The target is a bacterial RING-type domain-containing protein, and the sequence used here may be just one domain of it.

Target sequence: MPTIRRITDIERPLVEALEKRGRSVEKAMGAFLRVSVGEKIYVIDNKDHSGPVMLSNLRGWIDSFDRGDHLILLTMGFFHPRCYQYLIDEKILSRIALIGIGLRDFYDEEAKATAFGEVEGGVFDAVVSVLGDRGIDVDVVTCKYCGGRVVAYCCGCSALLCKSHFIQCPLCKATLCHTDVSDCYYKHEC

Starting design, a 65-residue minibinder: MVTATTRLYEDDGKEWLGAFVEYDDDGEPRKGVFWFVRQDDGSWKLEYIQDASNISEEEVRAAMR

The site combines exposed nonpolar side chains with positive charge. One stretch of the target runs from P52 and M54 in a loop into a helix carrying L55, S56 and R59. Another runs from F78, F79 and H80 into a helix carrying P81, R82 and Q85.

The starting binder meets these stretches mainly with its strands. Its Y9 lies against target P52 and M54, its D11 hydrogen-bonds to target L55 and S56, and its D12 pairs with target R59 and R82. Binder W16, W35 and Y48 gather around target H80, while binder Q50 reaches the backbone of target F79. All structures and binding effects described here are computed estimates, and none has been tested by experiment.

Round 1 makes the swaps T3E, K14E and E22R, and predicted binding is improved. On the binder's second strand, K14 has no lasting contact with the target, whereas E14 forms a salt bridge with target R82. Binder D11 and D12 give up their own bridges to that arginine, and binder N54 gains a hydrogen bond to the backbone of target K112. Positions 3 and 22 make no stable contact before or after. Placing an acid near R82 is the likeliest source of the gain, though this round alone cannot separate the swaps. The variant becomes the template, the running best on which further swaps are made.

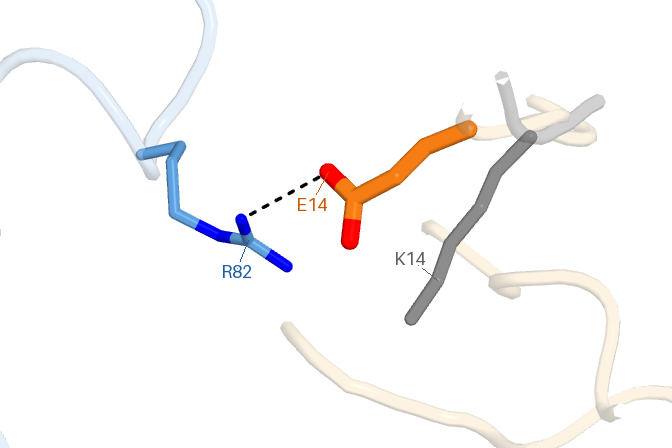
The K14E swap beside target R82, with the old side chain in gray, the new one in orange and the target residue in blue. Only one of the repeated predictions is pictured each time, with dashes for its possible hydrogen bonds; the discussion ignores those that don't recur across predictions.

Round 2 introduces E59R and A62R in the binder's helix, a pair predicted to stabilize the complex. Binder position 59 moves from resting on target R104 to resting on L103. Binder R62 forms a salt bridge with target D105, where the small alanine had no regular partner. Elsewhere, binder D25 picks up a salt bridge with target K144, and the new bond from binder N54 to target K112 disappears. Long, positive side chains plausibly suit a region that carries target D105 and D108, but neither swap is tested alone. Both enter the template.

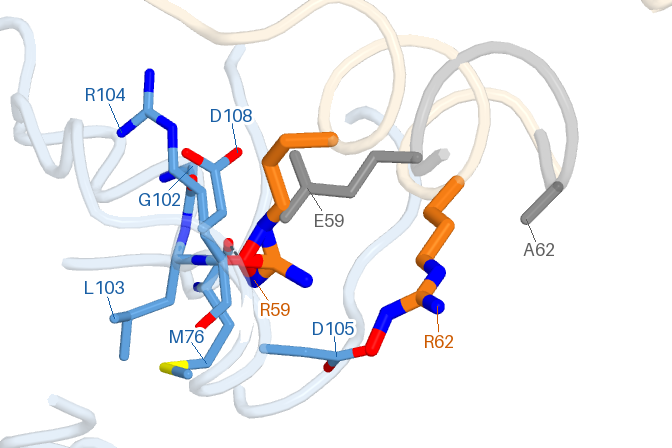
The E59R and A62R swaps with target M76, G102, L103, R104, D105 and D108.

Round 3 pairs D12T with Q50L, and predicted binding is sharply reduced. In the template, the binder's loop residue D12 only grazes target S56 and R59. Q50, on the fourth strand, sits against target F78 and P81 and hydrogen-bonds to the backbone of F79. The variant cannot be placed reliably on the target, so its new contacts are unknown. Leucine has no amide to make that bond, which makes Q50L the stronger suspect, although losing the charge at position 12 may also matter. The template stays as it is.

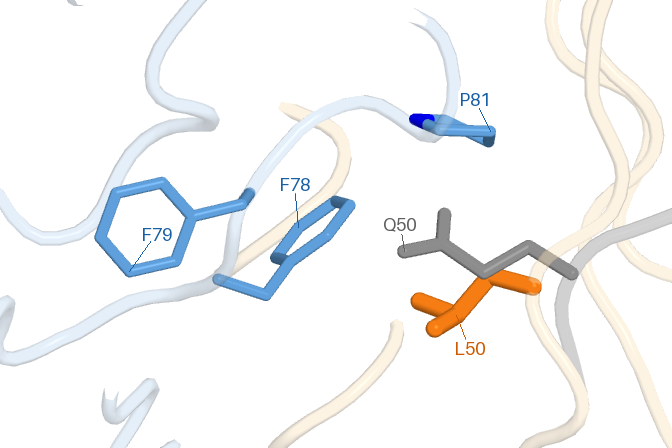
The Q50L swap, overlaid on the template's pose, with target F78, F79 and P81.

Round 4 tests D11A alone, which is predicted to destabilize the complex severely. D11, on the binder's first strand, rests against target M54 and S56 and hydrogen-bonds to the backbone of L55 and S56 as well as to the S56 side chain. With alanine there, no dependable binding arrangement emerges. Backbone NH groups at the start of a helix lack partners within it, and a carboxylate is well suited to cap them. D11 probably anchors the binder in this way, which a methyl group cannot do. The aspartate is retained.

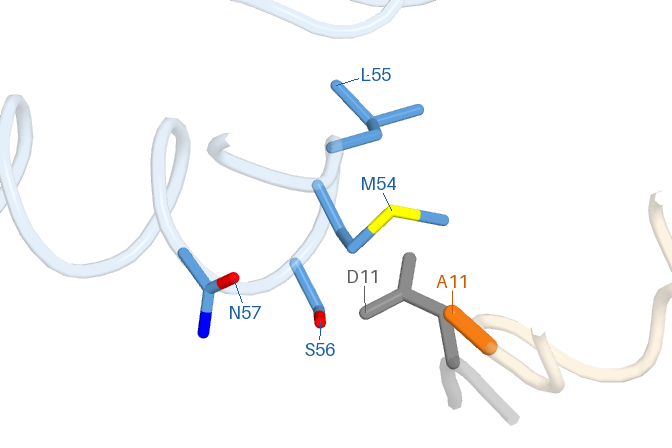
The D11A swap with target M54, L55, S56 and N57.

Round 5 applies E14K, restoring the starting residue, and predicted binding is reduced. The salt bridge to target R82 gives way to two positive charges close together, and the binder shifts. Its D11 and D12 now pair with R82, and D12 also with target R59. However, binder D25 loses target K144, binder Y48 leaves target Y153, and the backbone of binder I49 loses its bond to target S158. This single swap supports the reading that E14 contributes to the gain in round 1, and the template keeps it.

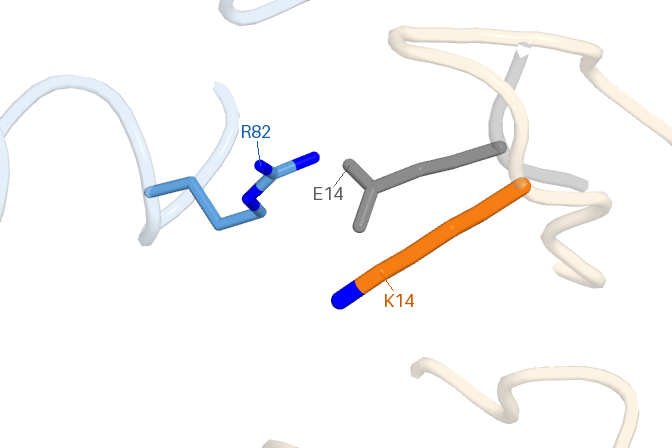
The E14K swap next to target R82.

In round 6 the swap is Q50F, and it is predicted to destabilize the complex greatly. The glutamine's contacts with target F78, F79 and P81 have no readable replacement, because the model finds no trustworthy placement for the variant. A phenyl ring might seem a good match for F78 and P81, but it is bulkier and cannot hydrogen-bond to the F79 backbone. Taken with round 3, this suggests that position 50 needs its polar tip despite its nonpolar neighbors. The swap is dropped.

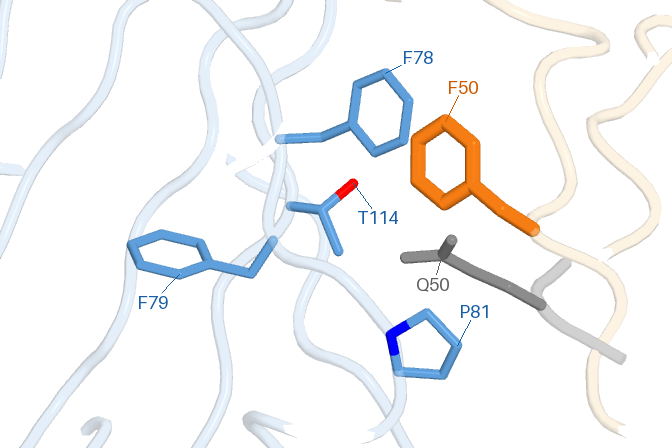
The Q50F swap among target F78, F79, P81 and T114.

Round 7 places A52L in a binder loop, and predicted binding is improved. Alanine makes no persistent contact, while leucine reaches target F78. The longer, branched side chain probably helps by covering more of the aromatic ring, and it does so while Q50 remains available for hydrogen bonding. L52 joins the template.

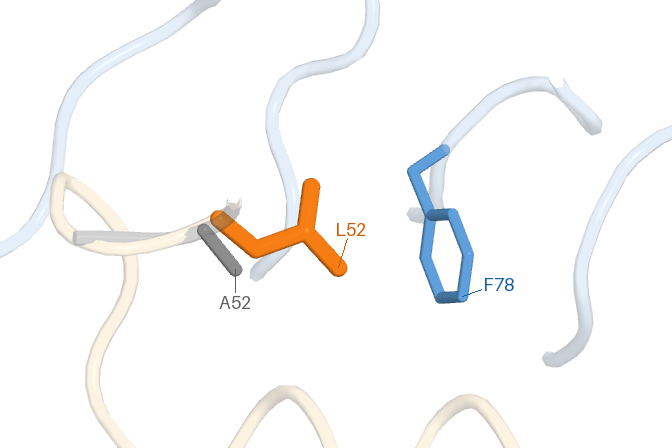
The A52L swap beside target F78.

Round 8 combines D11E, D25N, R59L and M64Q, and predicted binding is greatly reduced. Binder E11 still hydrogen-bonds to target S56 but no longer to the backbone of L55. Neutral N25 loses the salt bridge with target K144, L59 lies on target V140 instead of L103, and Q64 gives up the methionine's light touch on target F78. The whole binder shifts, bringing its F20 onto target F78 and F106 while breaking hydrogen bonds to target S158 and T114. With so much changing, no single swap can take the blame. None is carried forward.

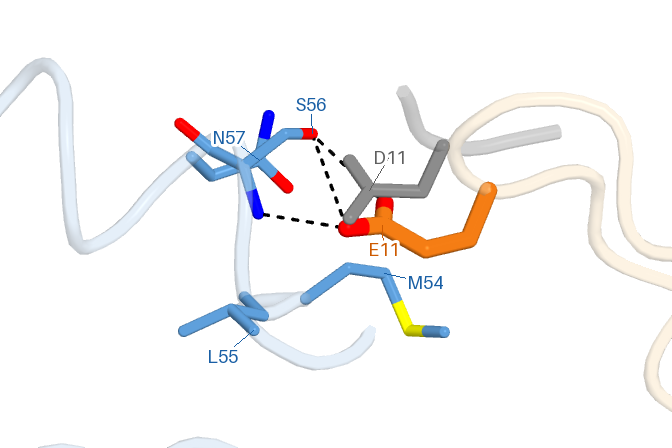
The D11E swap with target M54, L55, S56 and N57.

Round 9 brings T5F, L8E, V37L and R65Q, which together are predicted to stabilize the complex. L37, on the binder's third strand, just brushes target R82, which valine does not steadily reach. The other swapped positions have no sustained target contact in either form. The contacts do not really explain this gain. All four swaps pass into the template.

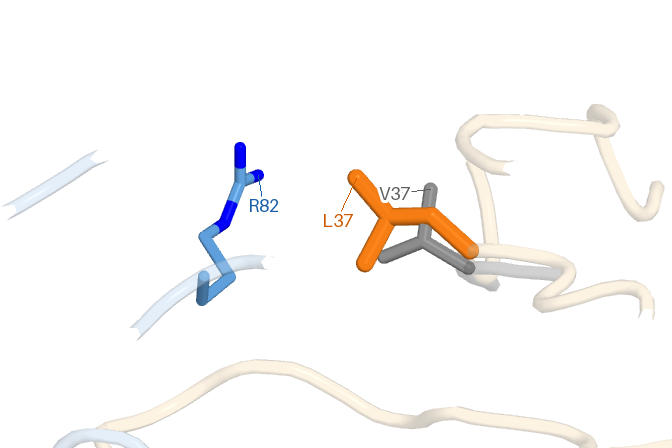
The V37L swap near target R82.

With D11Y and E14Q in round 10, predicted binding is steeply reduced. In the template these binder acids hold target L55 and S56 and target R82, respectively, and without them the variant has no credible docked position. Tyrosine is probably a poor substitute for a compact carboxylate at the start of the target helix, and glutamine lacks the charge for a salt bridge. Rounds 4 and 5 suggest that both losses could count. The template is unaltered.

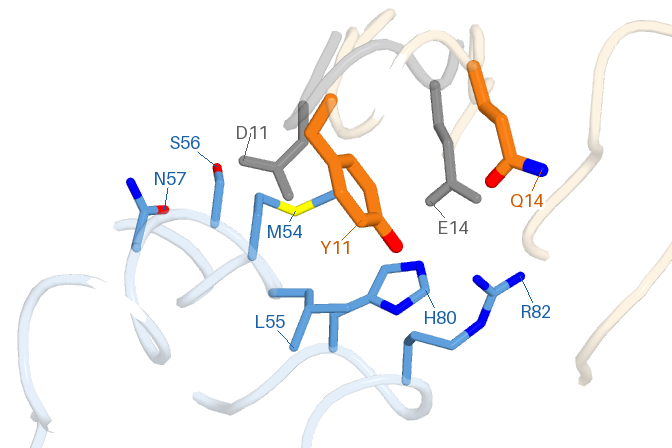
The D11Y and E14Q swaps with target M54, L55, S56, N57, H80 and R82.

Round 11 lengthens three acids through D11E, D12E and D25E, a set predicted to destabilize the complex. Binder E12 keeps the salt bridge with target R59 and adds contact with S56, and binder E25 keeps the bridge with target K144. E11 holds on to target S56 but, as in round 8, misses the hydrogen bond to the L55 backbone. That is the clearest visible loss, suggesting that length matters at position 11 as well as charge, although D11E is not isolated. The aspartates stay.

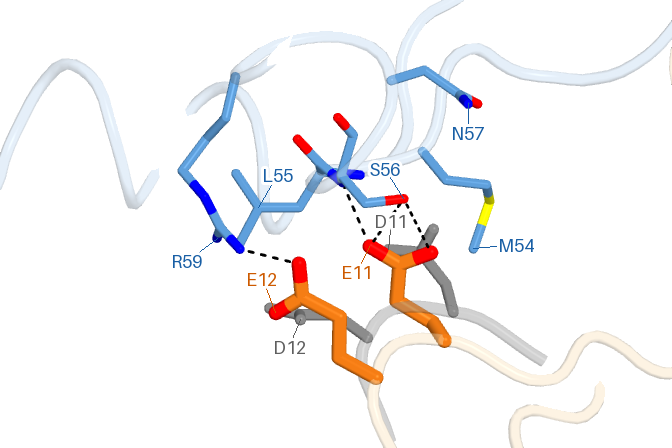
The D11E and D12E swaps with target M54, L55, S56, N57 and R59.

Round 12 makes I49A on the binder's fourth strand, and predicted binding is reduced. Both residues hydrogen-bond to target S158 through their backbone, so the local contact does not account for the result. The salt bridge between binder D25 and target K144 is lost, however. Isoleucine favors strand structure and may help hold this part of the binder in shape, an indirect role that alanine would fill less well. I49 remains.

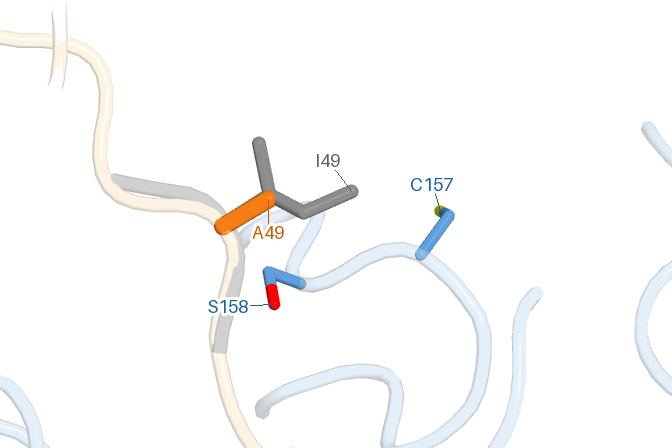
The I49A swap with target C157 and S158.

Round 13 tries E3V, leaving predicted binding essentially unchanged. Neither side chain at this first-strand position engages the target steadily, which fits its tolerance of both an acid and a nonpolar residue. A hydrogen bond appears elsewhere, between binder S56 and target D108, without evident benefit. The template keeps E3.

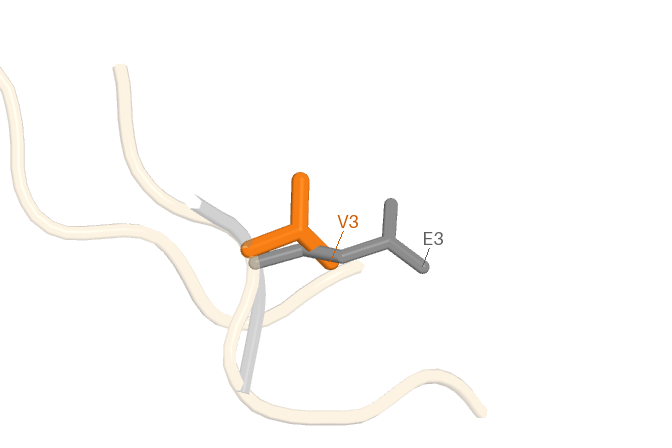
The E3V swap, with no target residue near enough to be drawn.

Round 14 groups D11K, E14P, E47F and V60I, and the combination is predicted to destabilize the complex severely. In the template, binder D11 caps the target helix at L55 and S56, E14 pairs with target R82, E47 lightly meets target R82 and S158, and V60 rests on target F78. The variant's placement is too uncertain to give new contacts. Lysine reverses the charge at position 11, and proline both removes an acid and tends to disrupt strands. These are plausible causes, but the four effects cannot be separated. All are discarded.

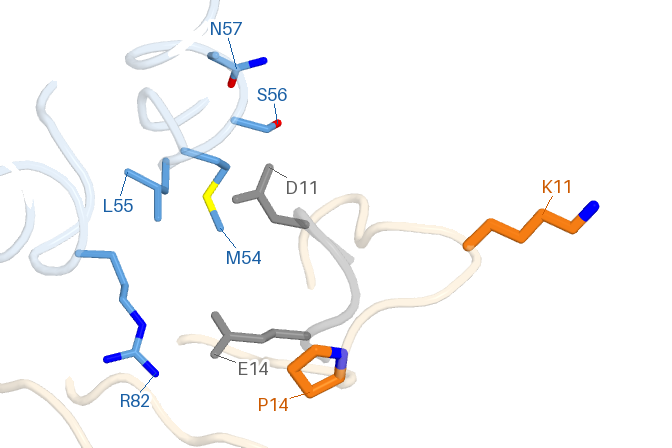
The D11K and E14P swaps, overlaid on the template's pose, with target M54, L55, S56, N57 and R82.

Round 15 replaces two tyrosines with Y9R and Y48H, and predicted binding is strongly reduced. Binder Y9 covers target P52 and M54, whereas R9 finds no stable partner. Binder Y48 lies against target H80, P81, R82 and Y153 and hydrogen-bonds to R82, whereas the smaller H48 retains only P81. The binder slides, so that its E8 and E10 meet target M54 and its D11 loses the backbone bonds to target L55 and S56. The tyrosines may help keep the strands aligned on the site, though their separate shares are unknown. Neither swap is kept.

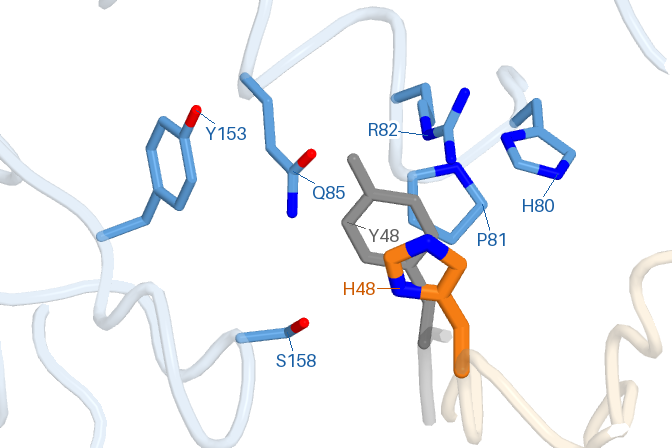
The Y48H swap with target H80, P81, R82, Q85, Y153 and S158.

The best design overall is the template from round 9, whose predicted binding is greatly improved over the start and whose interface is modeled with confidence. It carries T3E, T5F, L8E, K14E, E22R, V37L, A52L, E59R, A62R and R65Q.

Final sequence: MVEAFTREYEDDGEEWLGAFVRYDDDGEPRKGVFWFLRQDDGSWKLEYIQDLSNISEERVRRAMQ

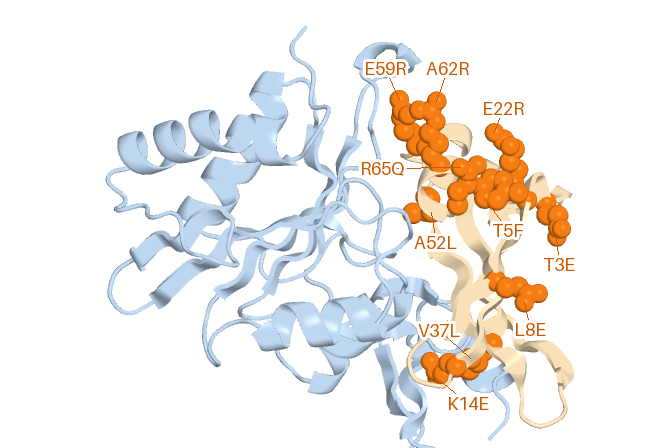
The whole final complex, with the target in pale blue, the binder in pale orange and side chains that differ from the start as orange spheres.

Against this target, the predictions favor a binder with two precise polar anchors: aspartate at 11 for the backbone of target L55 and S56, and glutamine at 50 for the backbone of target F79. Around them, binder aromatics Y9, W16, W35 and Y48 cover target P52, M54, H80 and P81. Leucine at 52 joins binder V60, A63 and M64 in a nonpolar patch over target F78, and isoleucine is preferred to alanine at 49.

The favored charges complement the target's, with binder E14 facing R82, D12 facing R59 and D25 facing K144. The binder's own R59 pairs with target D108 in the final model, although the bridge made by its companion R62 does not persist. The predictions argue against removing or lengthening the acid at 11, putting a hydrophobic residue at 50, placing a positive charge at 14, or exchanging the tyrosines at 9 and 48 together for more polar residues.